# A helical minibinder against a DprA-like protein

The target was a DprA-like single-stranded DNA binding protein from Loccivirinae, possibly one domain of it. Its site was largely helical, with nonpolar side chains flanked by charged ones.

Target sequence: MIIVGTGHRPEKITDHDWLIEHMTYAYMLAGAEKVIQGCAAGADLMFARAAYVMGIPYVAAKPWENHKARMGGSSGFKNSDAVVYDKMIKHAAEVVNVTGAIDYPGPWAYFKRNEWMIDQITPETGIVVAAWNGEKSGTSHTVEYAQGKGIRVFQIDPERCKVVGWLA

Starting binder, 72 residues: MELDIDGESDREFVKSMLKIARRMLRRLRRIEKRIDREGDDSEEARQLKKLLKRMIKSAEKMIERLEKELNS

Predicted structure:
């Protein structure tokens, strides 16, 4: 089973240990053999860290080459997040520059990265695990894109520390 | 200096994950004992037992990896 991990930035993650524990449970339950995540601070990097500690190969899908530099300017991205980012890139089974751009090409790059990740799976080969509170956001776009392709989505709510389950 | 701080932060993450993995293993083994005690022979119970044994093995491997990383 291939897992595409998507979810919130740090400000919607109230208990990081709870979230990474439940990502780990999701991987075990699904029989995860490969994880794909988008390198954003918060849930994306936590999906990679969970895969790393479980020995599951993971893909680092960057929206552009120097993505880390822009993350460094964002609220909630600390120096420790930069170290985690570099370590997760170093240990990734594959690092992909989805847009081919070197520097920030515009907000469309994030959407293209998200759609690319979903496009790597089919309803038969993969699922989405969404660390998502259920509200409209960039995560809701990725979830809707997956559902439009018939791909099942498993929701974990990191704001409320609640396993929601399979979306309809 | 920052390298030392960052190295200790990474080590603290591994320690935190080890605590989580050990808690997970204890919970999974407790569930296994409960299911064995109930003696349910249904197909659903057999599939759950098979899944649970796989999850226990996965948690054990995770602990092994984390312990090796702390000792390296």
């Amino acid at each position: 089973m291939i897992i595409v991990g998507t979810g919130h930035r740090p400000e919607k993650i109230t208990d990081h240990d709870w979230l990474i524990e439940h990502m780990t449970y999701a991987y075990m339950l699904a029989g995860a053999e490969k994880v794909i995540q988008g390198c954003a601070a918060g849930a994306d990097l936590m999906f990679a860290r969970a895969a790393y500690v479980m020995g599951i190969p993971y893909v680092a899908a960057k929206p552009w080459e120097n993505h880390k530099a822009r993350m460094g300017g964002s609220s909630g991205f600390k120096n420790s997040d930069a170290v985690v980012y570099d370590k997760m890139i170093k240990h990734a089974a594959e690092v992909v520059n989805v847009t081919g751009a070197i520097d920030y090409p515009g907000p469309w790059a994030y959407f293209k990265r998200n759609e690319w990740m979903i496009d790597q799976i089919t309803p038969e080969t993969g699922i989405v695990v969404a660390a998502w509170n259920g509200e409209k956001s960039g995560t809701s776009h990725t979830v809707e894109y997956a559902q439009g392709k018939g791909i099942r989505v498993f929701q974990i709510d990191p704001e409320r520390c609640k396993v929601v389950g399979w979306l309809a | 200096m920052e390298l030392d701080i960052d190295g200790e932060s990474d080590r603290e993450f591994v320690k935190s994950m080890l605590k989580i993995a050990r808690r997970m293993l204890r919970r999974l083994r407790r569930i296994e004992k409960r299911i064995d005690r109930e003696g349910d022979d249904s197909e659903e119970a057999r599939q759950l037992k098979k899944l649970l044994k796989r999850m226990i093995k996965s948690a054990e491997k995770m602990i092994e990896r984390l312990e090796k990383e702390l000792n390296s």

All structures and changes in binding came from computation, not experiment. The binder's first helix faced target I20, E21 and V53, while its second crossed target T24, M28 and V53. Each design was compared with the reference, the best binder so far.

## R65M

Binder R65 hydrogen-bonded to the backbone of target Y52 and V53 and lay against G55. With R65M, predicted binding deteriorated sharply, and no reliable pose emerged. Methionine's side chain cannot donate hydrogen bonds, which probably cost the binder an anchor.

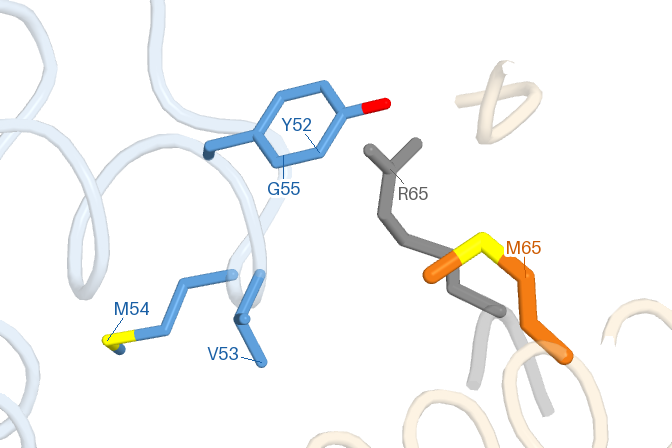
R65M near target Y52, V53, M54 and G55, with the old side chain gray, the new one orange and target residues blue. Here and below, any dashes link polar atoms that lie close in one sampled model; only those that persist from model to model count as bonds in the text.

## M62R

Binder M62 rested on target T24. For M62R, predicted binding moved neither up nor down appreciably. In a different pose, arginine lay against target Y52 and V53 and hydrogen-bonded to the Y52 backbone, perhaps offsetting the lost contact.

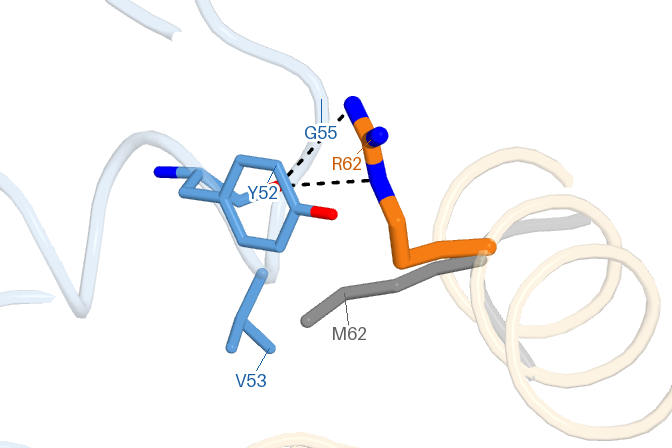
M62R near target Y52, V53 and G55, the old binder overlaid on the new pose.

## D10S + A59V + E69Y

Binder D10 formed a salt bridge with target K87, A59 grazed target M28, and E69 had no stable partner. This variant showed poorer predicted binding and an uncertain pose. Losing the bridge may have contributed, but the swaps could not be separated.

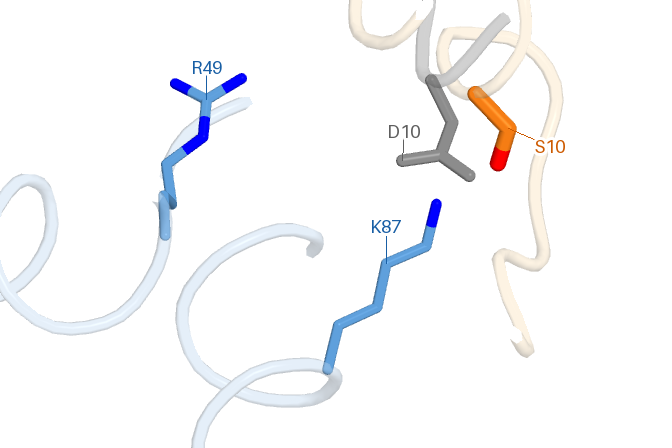
D10S near target R49 and K87.

## I20R

Binder I20 lay against target D17 and E21. I20R was predicted to make a much worse binder, with no dependable pose. Despite the acidic neighbours, the position apparently suited a compact nonpolar group better than a long, charged one.

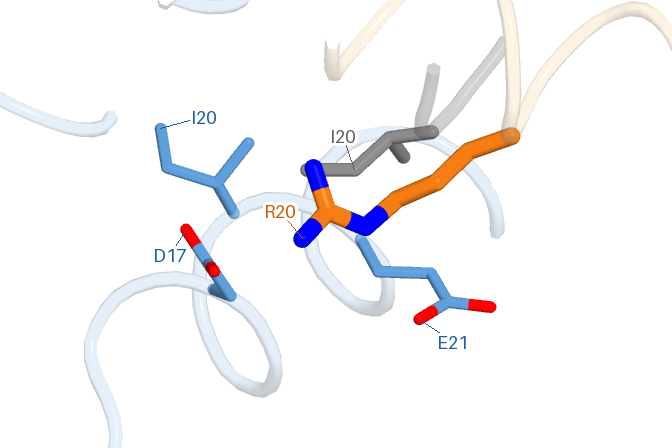
Binder I20R near target D17, I20 and E21.

## M55L + A59Y + R65M

Binder M55 touched target M28 and L29, A59 brushed M28, and R65 bonded to the target backbone. With these swaps, predicted binding weakened greatly and the pose was unresolved. R65M had done as much alone, so little could be learned about the others.

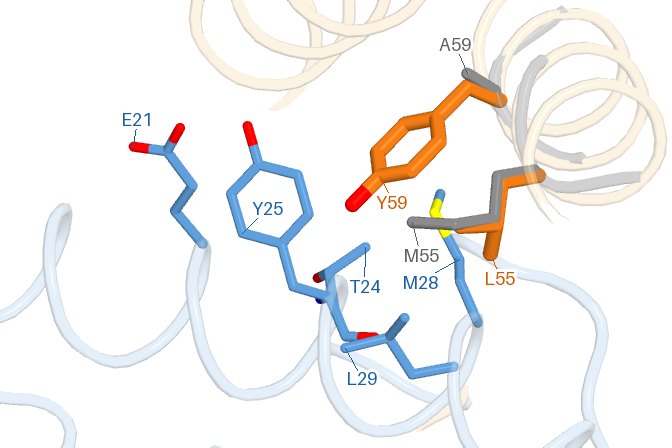
M55L + A59Y near target T24, Y25, M28 and L29, the variant overlaid on the earlier pose.

## D10Y

Binder D10 paired with target K87. Adding D10Y made predicted binding weaker and left the pose in doubt. Tyrosine, like serine earlier, lacks a negative charge, suggesting that the salt bridge helped position the helix.

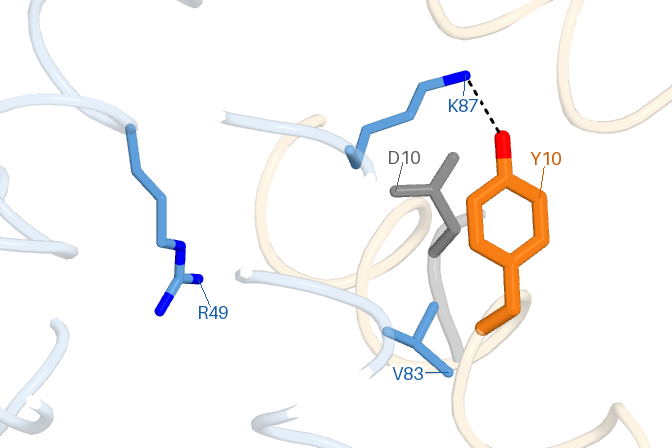
D10Y near target R49, V83 and K87.

## F13S + M17W + A59F

Binder F13 and M17 both contacted target I20 and V53, F13 also reached R49, and A59 skimmed M28. Relative to the reference, predicted binding deteriorated severely, without a credible pose. Removing one ring while adding bulk elsewhere plausibly spoiled the fit.

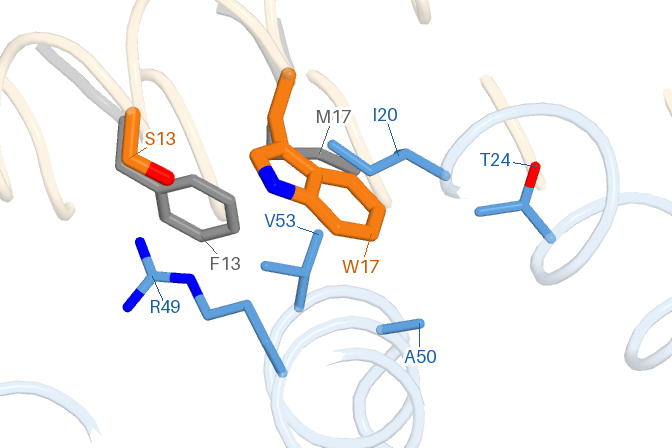
F13S + M17W near target I20, R49, A50 and V53.

## M24I

Binder M24 spanned target E21, T24, Y25 and M28. M24I sent predicted binding steeply upward, and this design became the reference.

Isoleucine kept only target E21 and T24, and the pose shifted. Binder F13 left target I20, R49 and V53 for Y52 and K87, while binder D10 gained a salt bridge to target K90. The shorter, branched side chain may have let the whole helix settle more favorably.

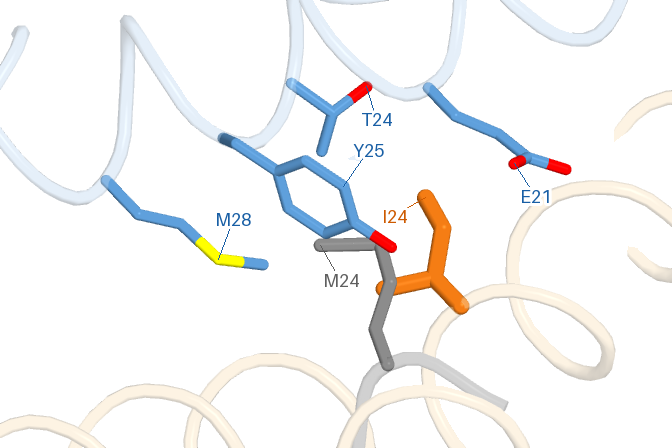
M24I near target E21, T24, Y25 and M28.

## A59T

Binder A59 only grazed target M28. The A59T variant showed much poorer predicted binding. Threonine found no lasting partner, and binder R23 lost its packing against target E21. Every larger residue tried here belonged to a poorer design, hinting at limited room.

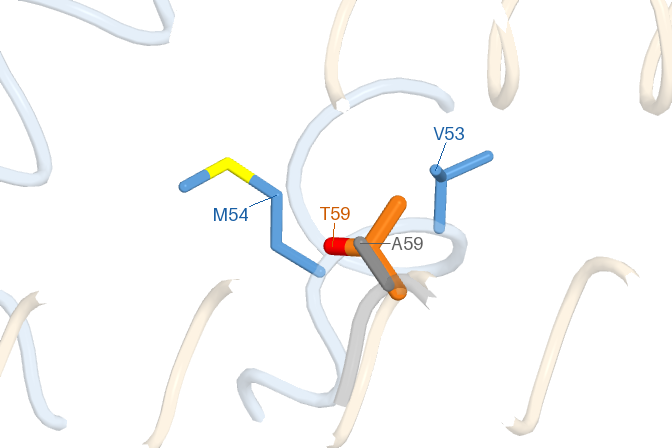
A59T near target V53 and M54, the old binder overlaid on the new pose.

## D4G + V14L + K61R

Binder V14 brushed target Y52, while D4 and K61 had no regular contact. These swaps made for an essentially unchanged binder in the prediction, and none was kept. Leucine skimmed target V53, and the pose shifted: binder F13 traded target Y52 and K87 for I20 and R49, and the bridge to target K90 disappeared. Gains and losses seemingly balanced.

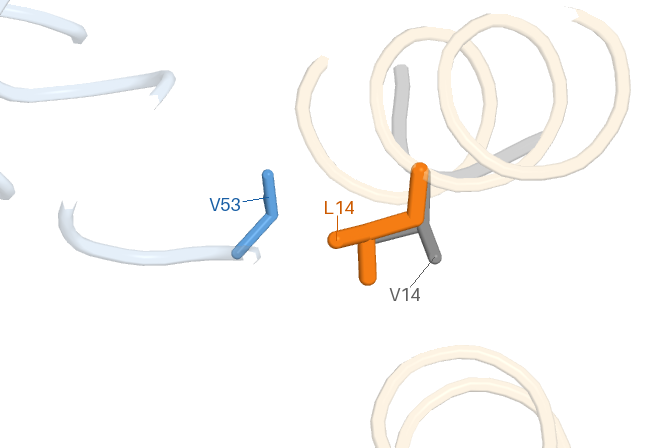
V14L near target V53, the old binder overlaid on the new pose.

## S16I

Binder S16 had no consistent target partner. When S16I was applied, predicted binding weakened. Isoleucine found no partner either, so the contacts left the decline unexplained.

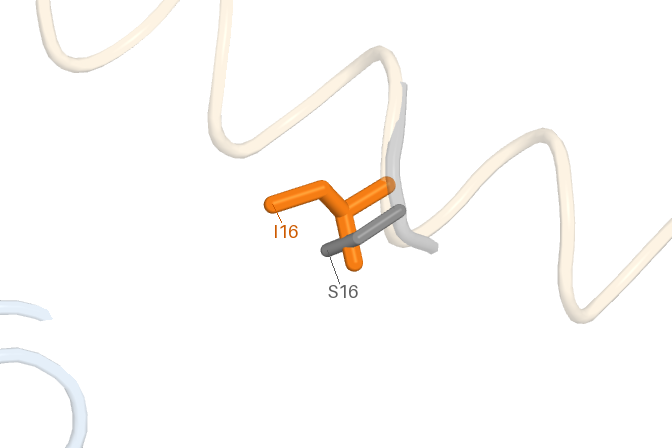
S16I, with no target residue close enough to draw.

## I24F + M62A + L66D

Binder I24 touched target E21 and T24, M62 covered M28, V53 and M54, and L66 grazed Y52 and V53. Adding these swaps made predicted binding far weaker.

Phenylalanine additionally reached target V53 and aspartate hydrogen-bonded to Y52, but alanine hardly met the surface. Binder R23 lost packing against target D17 and E21, as did binder L28 against target Y25. The new contacts apparently could not repay the lost ones.

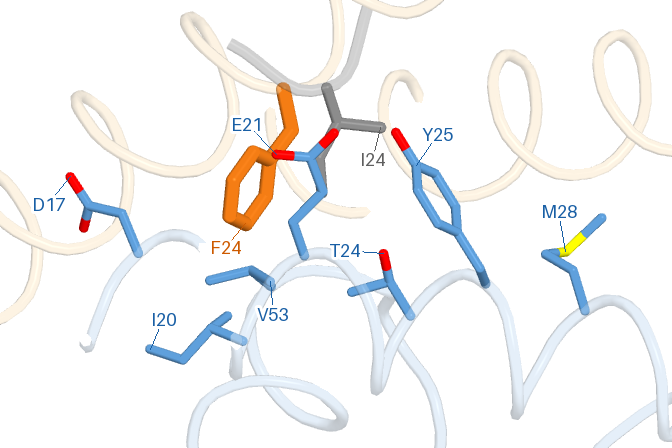
I24F near target E21, T24 and V53.

## I20W + R23H + E69L

Binder I20 contacted target I20 and V53, R23 formed salt bridges with D17 and E21, and E69 hydrogen-bonded to Y52. Predicted binding deteriorated greatly, and no pose could be trusted. Crowding by tryptophan or the loss of polar partners could each have been responsible.

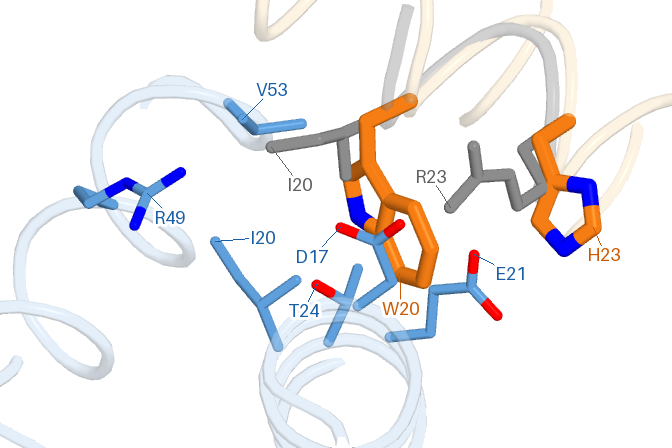
Binder I20W + R23H near target D17, I20, E21 and V53, the variant overlaid on the earlier pose.

## F13Y

Binder F13 nestled among target Y52, K87, M88 and H91. For F13Y, predicted binding turned sharply downward. Tyrosine kept those partners except H91. Binder M55 gained target L29, but binder I20 and R23 lost packing against target V53 and E21, respectively. The added hydroxyl may have been hard to accommodate without disturbing the helix.

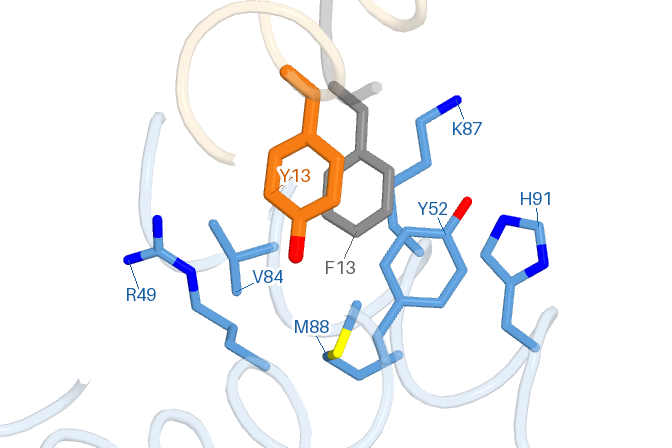
F13Y near target Y52, K87, M88 and H91.

## F13M

F13M replaced the same ring, set among target Y52, K87, M88 and H91. This variant showed far poorer predicted binding. Methionine reached target R49 but lost H91, and, amid other rearrangements, binder D10 lost its bridge to target K90. Together with F13Y, this suggested a need for a ring that was both flat and nonpolar.

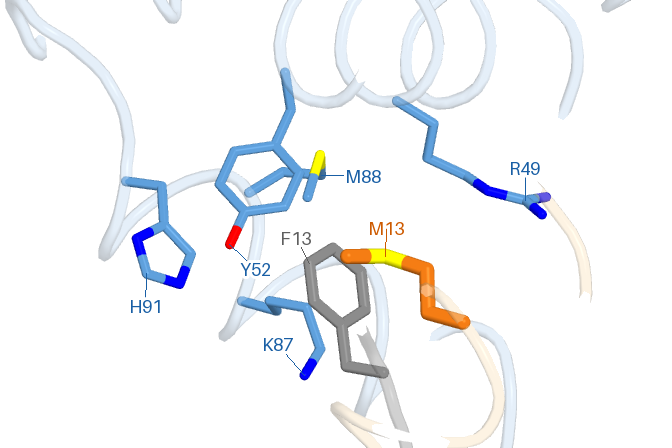
F13M near target R49, Y52, K87, M88 and H91.

## F13M + M17E + L66K

Besides the F13 contacts, binder M17 lay on target R49, Y52 and V53, and L66 brushed the latter two. The combination made for a much worse predicted binder with no clear pose. F13M alone could account for the decline, leaving the effect of the new charges unknown.

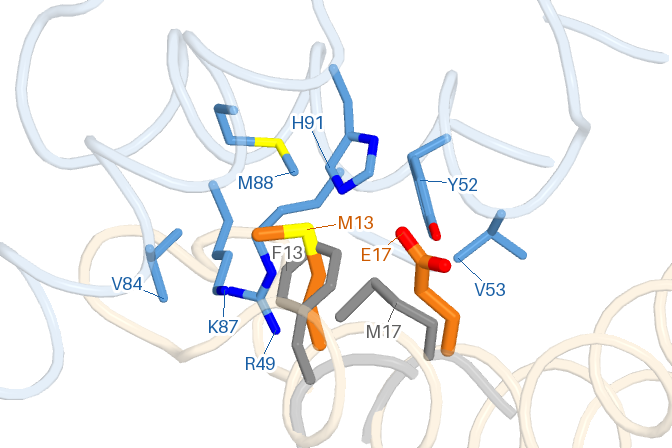
F13M + M17E near target R49, Y52, V53 and K87, the variant overlaid on the earlier pose.

## R27E

Binder R27 lay against target E21 and formed a salt bridge with it. With R27E, predicted binding persisted about unchanged, and the reference stood. Glutamate merely skimmed target E21 and Y25. The bridge seemed dispensable, perhaps because binder R23 already paired with that acid.

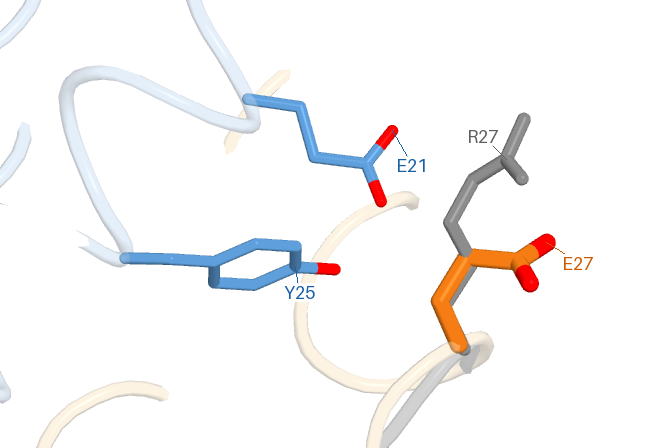
R27E near target E21 and Y25.

## D10S + I20F + I24L

Binder D10 bridged to target K87 and K90, I20 touched target I20 and V53, and I24 met E21 and T24. Adding these swaps made predicted binding much weaker and the pose unreliable. They removed a charge and reshaped the nonpolar face together, so none could be singled out.

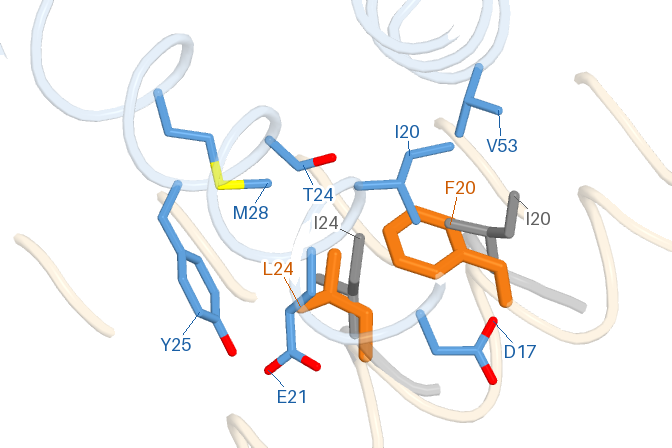
Binder I20F + I24L near target I20, E21, T24 and V53.

## L3I + K61R + M62L

Binder M62 covered target M28, V53 and M54, while L3 and K61 had no stable contact. Relative to the reference, predicted binding improved, and these swaps were kept.

Leucine settled on target Y52 and V53 as the pose shifted. Binder F13 exchanged target Y52 for V83 and V84, and binder S16 hydrogen-bonded to target R49. Binder D10 lost target K90, and binder M17 lost target V53. Only position 62 of the three touched the target, making M62L a plausible cause, though it was never tested alone.

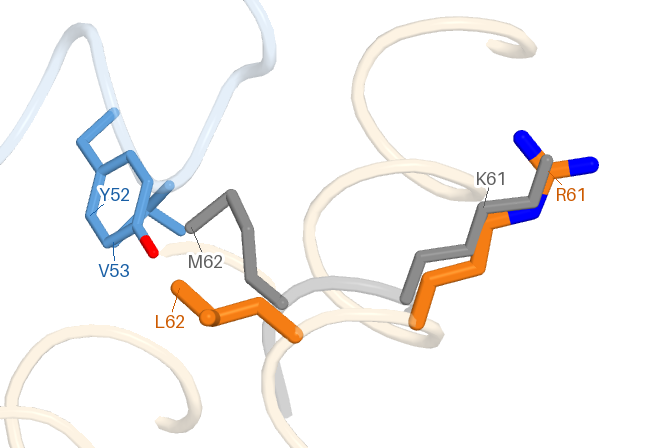
K61R + M62L with target Y52 and V53, the old binder overlaid on the new pose.

## The resulting binder

The best design carried L3I + M24I + K61R + M62L. It was predicted to bind far better than the start, with a confidently modelled interface.

Final sequence: MEIDIDGESDREFVKSMLKIARRILRRLRRIEKRIDREGDDSEEARQLKKLLKRMIKSAERLIERLEKELNS

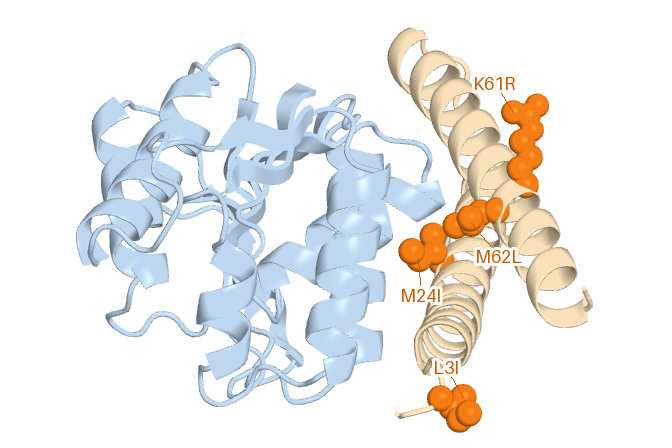
The final complex, with the target pale blue, the binder pale orange and side chains that differ from the start as orange spheres.

## What the target wants

The predictions favored a closely fitted nonpolar face. In the final model, binder F13 lay against target V83, V84, K87 and M88, binder I20 against target I20 and R49, and binder I24 against target I20, A50, V53 and M54. Isoleucine at 24 gave the clearest gain. Binder M17 and L62 flanked target Y52, and the small A59 sat close enough to target V53 for a backbone hydrogen bond.

Around this face, the predictions favored an acid at binder position 10 for target K87, and serine at 16, which finally bonded to target R49. Binder R23 paired with target D17 and E21, though it was never swapped alone. Binder R65 mattered in the starting pose but was not among the final contacts, and position 27 tolerated charge reversal.

The predictions argued against tyrosine or methionine at binder position 13, arginine or possibly aromatic bulk at 20, and anything larger than alanine at 59. Because small swaps could move the whole binder, extra contacts at one position were a poor guide to predicted binding.